The starting design is a 79-residue minibinder that lays its first strand along a strand of the target, the GAE domain of human AP-1 complex subunit gamma-like 2.

Starting design: MSKREIKAFEKIDKLIDKILEEQGLSDEDAWTSYDPPDENGYHRFYAFIKNKIYVYTYYLSEDENKGATGITVEIINLN

Target: APIPDLKVFEREGVQLNLSFIRPPENPALLLITITATNFSEGDVTHFICQAAVPKSLQLQLQAPSGNTVPARGGLPITQLFRILNPNKAPLRLKLRLTYDHFHQSVQEIFEVNNLP

Binder Thr32 and Tyr34 form backbone hydrogen bonds with target Val53, Leu59 and Leu61. Binder Trp31 lies against target Ala52 to Pro54 and Arg92 to Lys94, while Asp13 and Asp17 form salt bridges with target Lys55.

All structures and binding changes here are computed, and none has been checked by experiment. Replacements are made in the best binder so far, called the template, and are carried forward only where stated.

## Mutant 1

What follows from changing proline 37 to alanine, glutamate 62 to aspartate and asparagine 77 to aspartate?

Prediction: The mutant is expected to bind far better and becomes the template. None of these positions steadily touches the target, so the effect may be indirect. Binder Asp27 gains a salt bridge with target Lys55, and Tyr46 meets target Leu61.

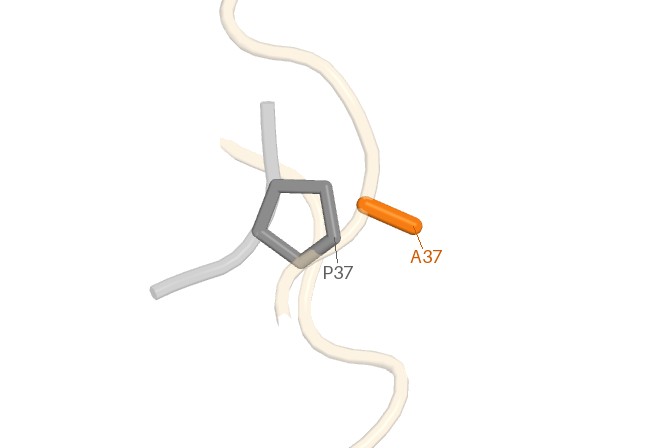
Proline 37 to alanine, old side chain gray and new orange, with no target residue (otherwise blue) near enough to draw. Here and below, any dashes link polar atoms that lie close in one sampled model; the discussion ignores those that don't recur across predictions.

## Mutant 2

How do tyrosine 34 to phenylalanine and phenylalanine 48 to tyrosine fare?

Prediction: The computed effect is strongly negative. Phe34 keeps its backbone bonds, but Tyr48 loses target Gln50 and Ala51, suggesting that a hydroxyl fits poorly there.

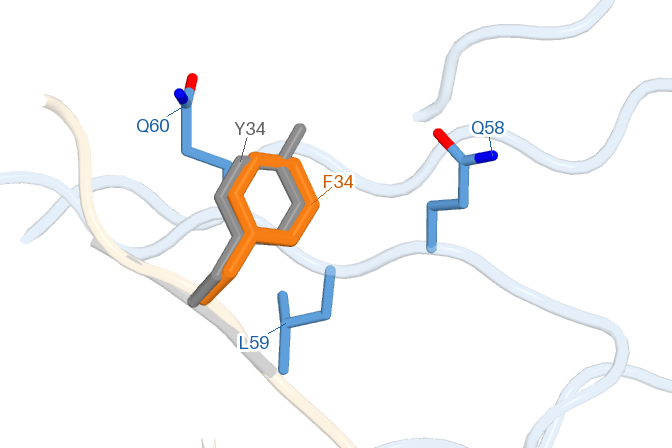
Tyrosine 34 to phenylalanine, beside target Gln58, Leu59 and Gln60.

## Mutant 3

What about aspartate 27 to tyrosine, proline 36 to glutamine and phenylalanine 48 to isoleucine?

Prediction: They are expected to reduce affinity. Gln36 adds hydrogen bonds to target Leu61 and Ala63, apparently too little to offset losing Asp27's salt bridge and part of Phe48's packing.

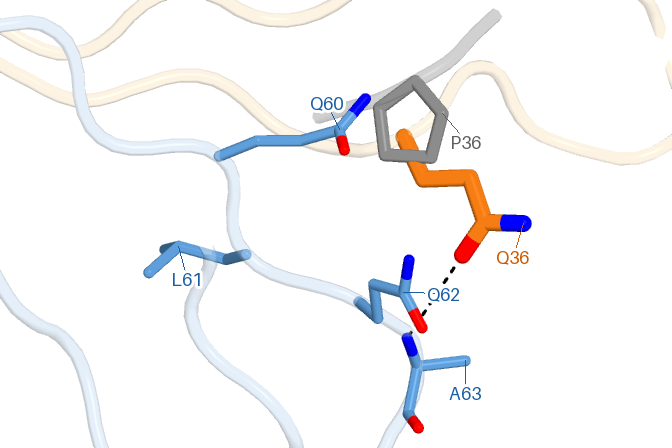
Proline 36 to glutamine, near target Leu61, Gln62 and Ala63.

## Mutant 4

What does leucine 78 to glutamine do?

Prediction: This mutant is predicted to bind far worse. Leucine rests against target Arg96 and Ile109, whereas polar glutamine finds no lasting contact, implying that this patch needs a hydrophobic partner.

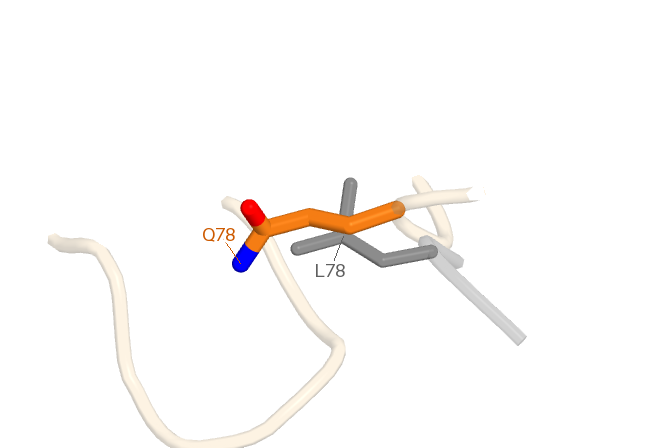
Leucine 78 to glutamine, with the old binder overlaid on the new pose and no target residue within drawing range.

## Mutant 5

What comes of alanine 30 to phenylalanine, tryptophan 31 to isoleucine and phenylalanine 48 to valine?

Prediction: The set is predicted to be highly deleterious. The binder cannot be placed reliably, plausibly because two aromatic rings covering target Ala52 are gone.

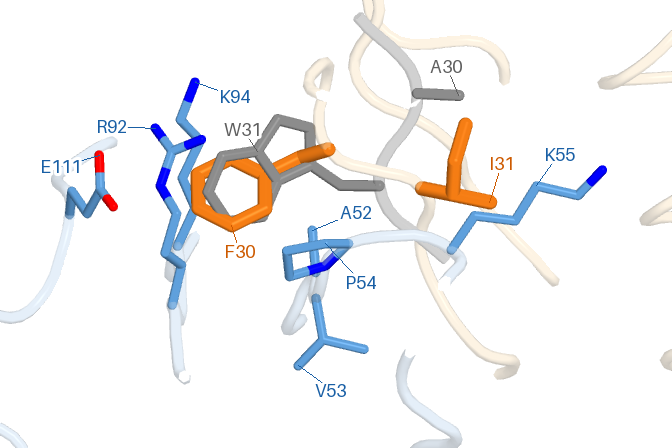
Tryptophan 31 to isoleucine and alanine 30 to phenylalanine, near target Pro54, Lys55 and Lys94.

## Mutant 6

How does tyrosine 34 to isoleucine fare?

Prediction: Expected affinity falls sharply. The backbone bonds survive, but packing against target Leu59 disappears. A branched side chain seems a poor substitute for a flat ring here.

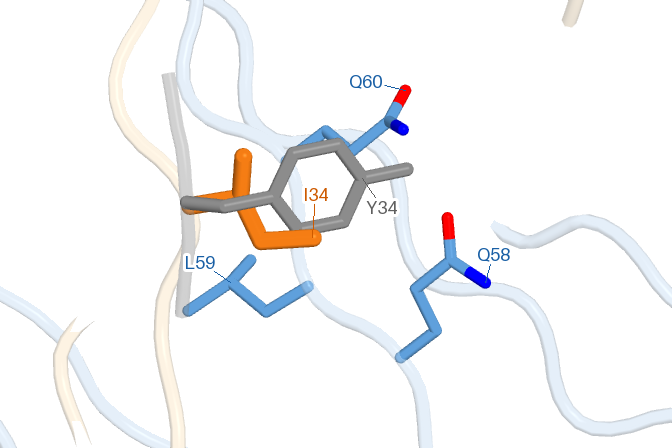
Tyrosine 34 to isoleucine, beside target Gln58, Leu59 and Gln60.

## Mutant 7

What is the effect of threonine 32 to valine?

Prediction: The mutant is predicted to bind worse. Valine keeps the backbone bond to target Val53 and touches Lys55, which loses its packing with binder Asp27. The two side chains are similar in size, so threonine's hydroxyl may matter.

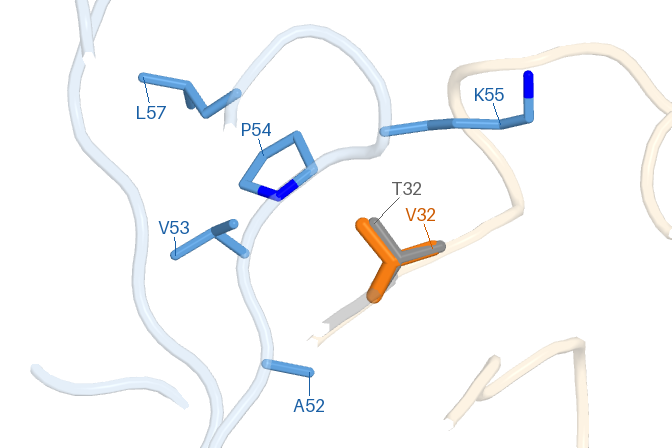
Threonine 32 to valine, near target Val53 and Lys55.

## Mutant 8

What happens with phenylalanine 9 to asparagine and serine 33 to methionine?

Prediction: The modelled effect is strongly negative, and no dependable complex emerges. Phe9 only grazes target Gln58, while Ser33 hydrogen-bonds to target Ala51 beside Leu59 and Leu61. Methionine may crowd that space, though neither replacement is tested alone.

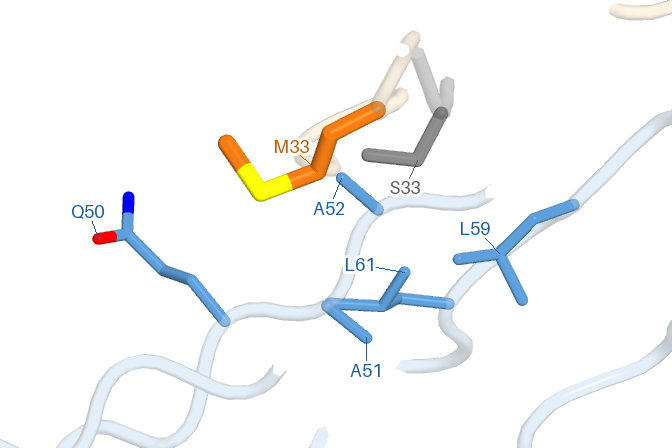
Serine 33 to methionine, among target Ala51, Leu59 and Leu61.

## Mutant 9

How about alanine 30 to glutamine with tryptophan 31 to isoleucine?

Prediction: Much weaker binding is expected, with the binder's position left uncertain. Mutant 5 shares Ile31, which points toward the loss of tryptophan's broad ring without proving it.

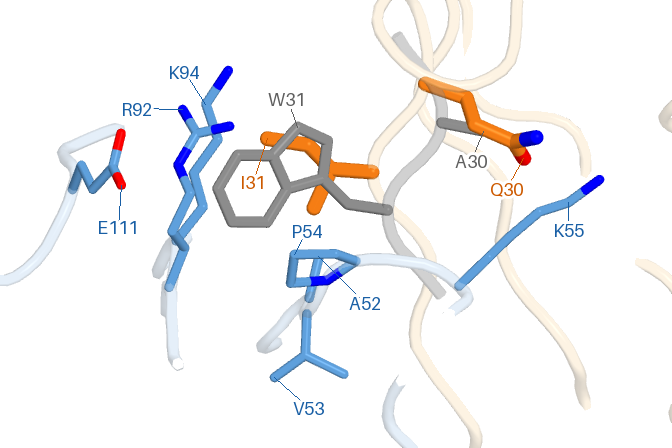
Tryptophan 31 to isoleucine and alanine 30 to glutamine, near target Pro54, Lys55 and Lys94.

## Mutant 10

What results from aspartate 27 to arginine, threonine 32 to tryptophan and leucine 78 to glycine?

Prediction: They are predicted to be severely deleterious, and give no trustworthy structure. Repulsion from target Lys55, bulk at the paired strands and lost packing against target Ile109 could each contribute.

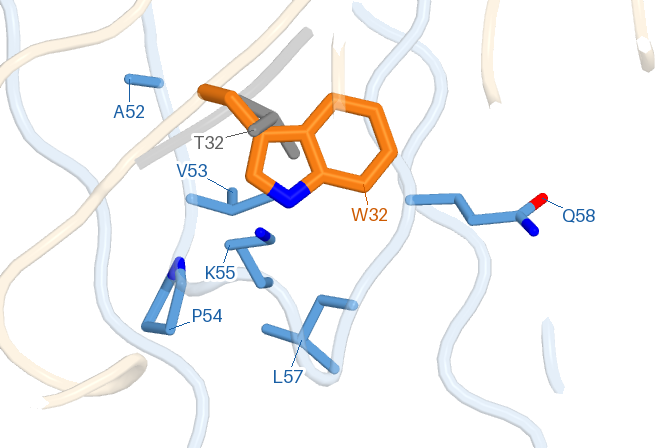
Threonine 32 to tryptophan, near target Val53, Lys55 and Leu57.

## Mutant 11

What do tryptophan 31 to phenylalanine and threonine 32 to leucine do?

Prediction: The pair is expected to reduce affinity greatly. The smaller ring misses target Leu93 and Glu111. Leu32 touches target Lys55, whose salt bridge with binder Asp27 disappears. Either replacement could be responsible.

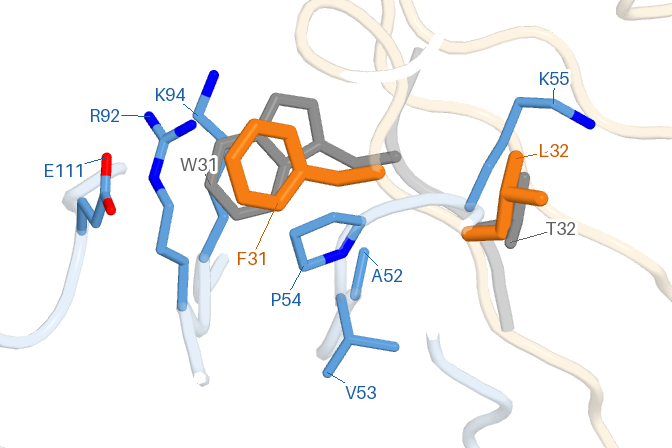
Tryptophan 31 to phenylalanine and threonine 32 to leucine, near target Val53, Lys55 and Glu111.

## Mutant 12

How do threonine 69 to isoleucine and leucine 78 to isoleucine fare?

Prediction: The computed effect is slightly positive, and both enter the template. Ile78 preserves packing with target Arg96 and Ile109 but drops a backbone bond to Gln107, and position 69 has no stable contact. These contacts leave the gain unexplained.

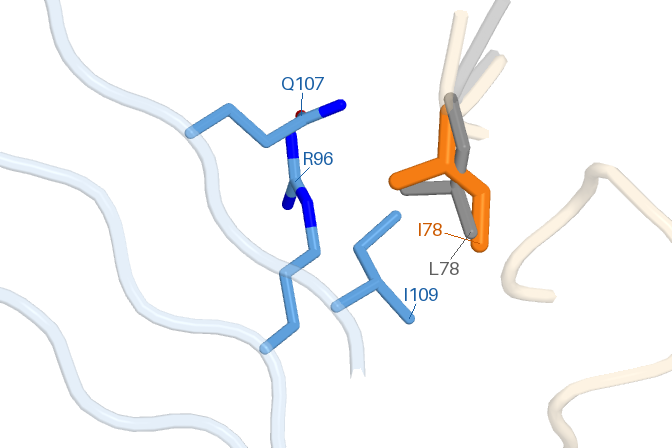
Leucine 78 to isoleucine, beside target Arg96, Gln107 and Ile109.

## Mutant 13

What follows from tryptophan 31 to alanine and phenylalanine 48 to threonine?

Prediction: Binding is predicted to be far worse, with no reliable arrangement of the chains. The small side chains probably cannot cover the surface around target Ala52 as the rings do.

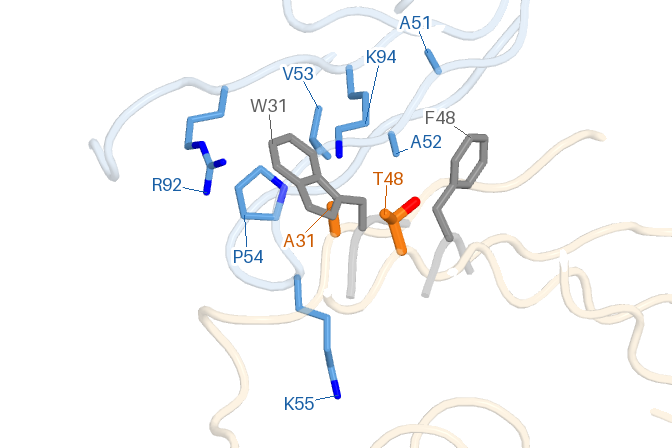
Tryptophan 31 to alanine and phenylalanine 48 to threonine, around target Ala52 and Lys94.

## Mutant 14

What about aspartate 35 to isoleucine with phenylalanine 48 to methionine?

Prediction: A large loss of affinity is expected. Ile35 settles against target Leu61, which binder Tyr46 leaves, and Met48 trades target Gln50 for Lys94. Flexible methionine may pack less well than a ring, but its role is not isolated.

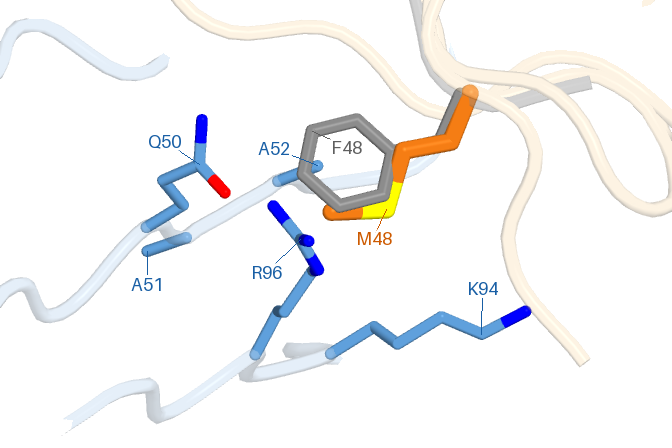
Phenylalanine 48 to methionine, near target Gln50, Ala52 and Lys94.

## Mutant 15

What happens with tryptophan 31 to aspartate and tyrosine 34 to tryptophan?

Prediction: This mutant is predicted to bind much worse. Trp34 retains tyrosine's contacts. Asp31 forms salt bridges with target Arg92 and Lys94, but loses Pro54 and Leu93 and sits near the like charge of Glu111. Charge pairing apparently cannot replace broad packing.

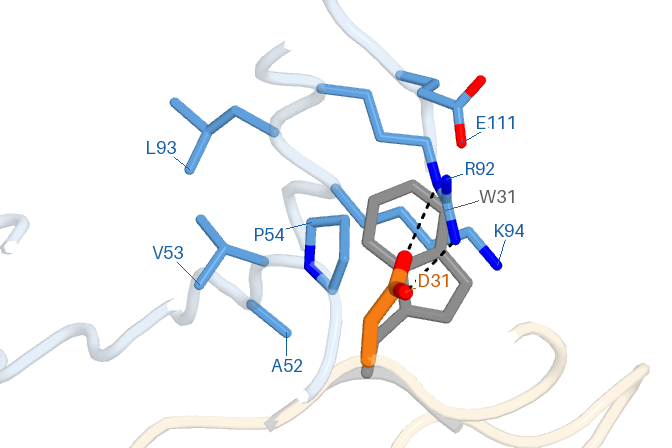
Tryptophan 31 to aspartate, among target Arg92, Lys94 and Glu111.

## Mutant 16

What comes of phenylalanine 9 to histidine, tyrosine 34 to phenylalanine and isoleucine 78 to leucine?

Prediction: The set is predicted to be neutral, so the template stands. Position 9 loses only a marginal contact, Leu78 regains the bond to target Gln107, and Phe34 reproduces tyrosine's contacts. The hydroxyl at 34 looks dispensable, making Tyr48 the likelier problem in mutant 2.

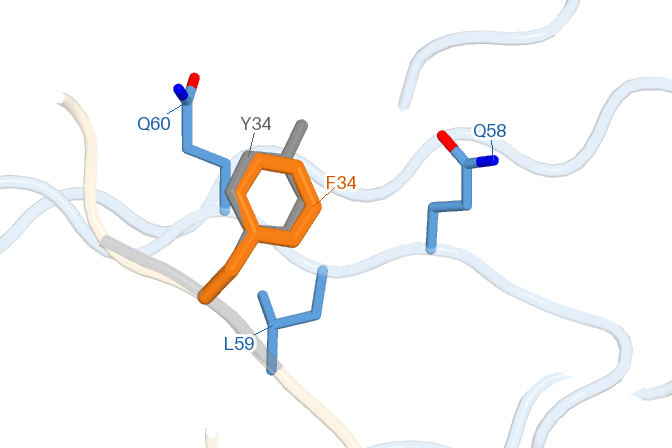
Tyrosine 34 to phenylalanine, beside target Gln58, Leu59 and Gln60.

## Mutant 17

How do aspartate 13 to phenylalanine, tyrosine 34 to threonine and phenylalanine 48 to tyrosine fare?

Prediction: Their modelled effect is strongly negative. Phe13 forfeits a salt bridge with target Lys55, Thr34 keeps only a hydrogen bond to target Leu61, and Tyr48 loses steady contact. All three losses may count.

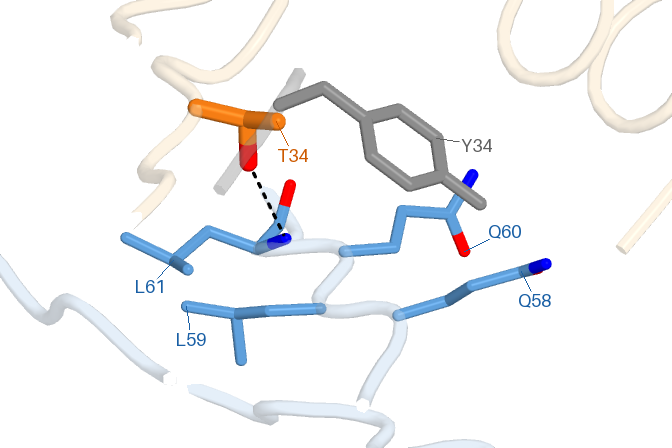
Tyrosine 34 to threonine, near target Leu59, Gln60 and Leu61.

## Mutant 18

What does phenylalanine 48 to tryptophan do?

Prediction: It is expected to enhance affinity and joins the template. Tryptophan keeps target Gln50 and Ala52 and adds Ala51, Lys94, Leu95 and Arg96. Its larger ring probably helps by spanning two target strands.

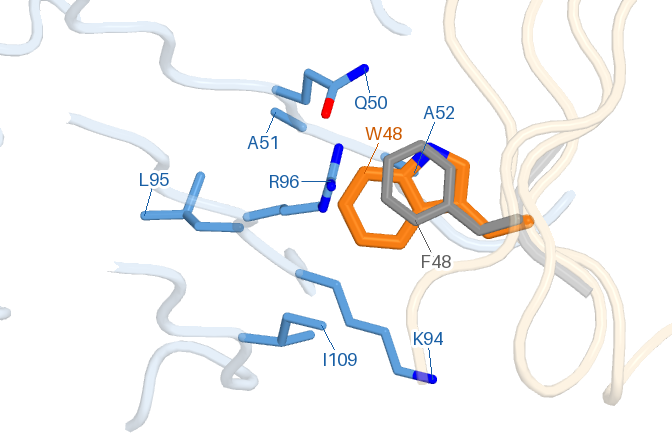
Phenylalanine 48 to tryptophan, near target Gln50, Ala52, Lys94 and Arg96.

## Mutant 19

What is the effect of aspartate 35 to glutamate?

Prediction: Computed binding is essentially unchanged, and the template stays. Both acids merely brush target Leu61 from a loop, so the extra length seems unimportant.

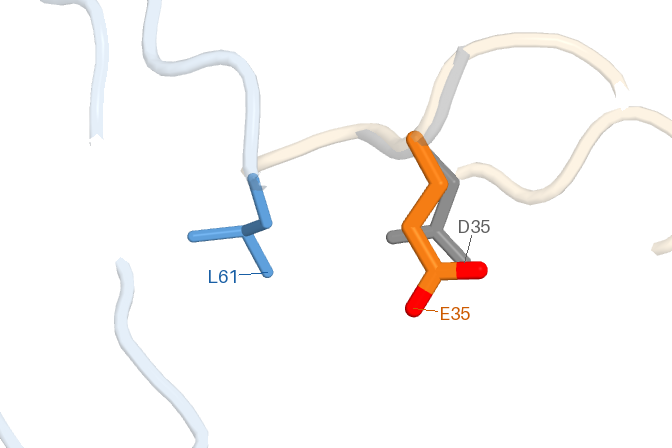
Aspartate 35 to glutamate, beside target Leu61.

## What the target wants

The best design comes from mutant 18, retains the replacements of mutants 1 and 12, and is predicted to bind far better than the start.

Final design: MSKREIKAFEKIDKLIDKILEEQGLSDEDAWTSYDPADENGYHRFYAWIKNKIYVYTYYLSDDENKGAIGITVEIIDIN

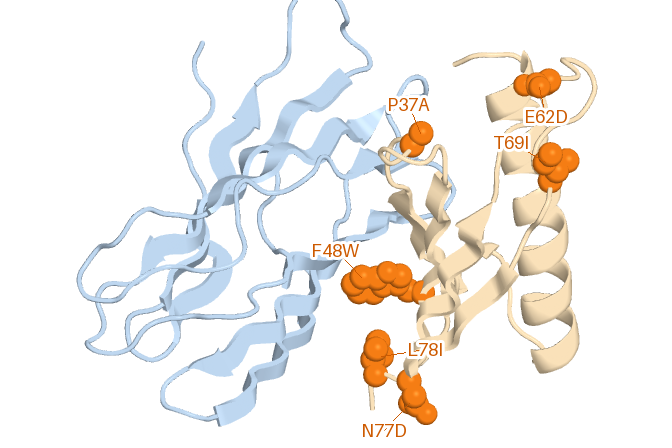
The final complex, with the target pale blue, the binder pale orange and side chains that differ from the start as orange spheres.

The predictions favor a binder strand paired with target Val53, Leu59 and Leu61 and supported by rings: tryptophan at binder positions 31 and 48, and tyrosine or probably phenylalanine at 34. They also favor small polar residues at 32 and, less certainly, 33, with leucine or isoleucine at 78 against target Arg96 and Ile109. The best design keeps aspartates at 13, 17 and 27 around target Lys55, although none is tested alone.

Single replacements argue against valine at 32, isoleucine at 34 and glutamine at 78. Combined replacements suggest avoiding smaller residues at 31, bulk at 32 or 33, and tyrosine or nonaromatic residues at 48. New hydrogen bonds or salt bridges are not predicted to rescue the mutants that give up aromatic packing.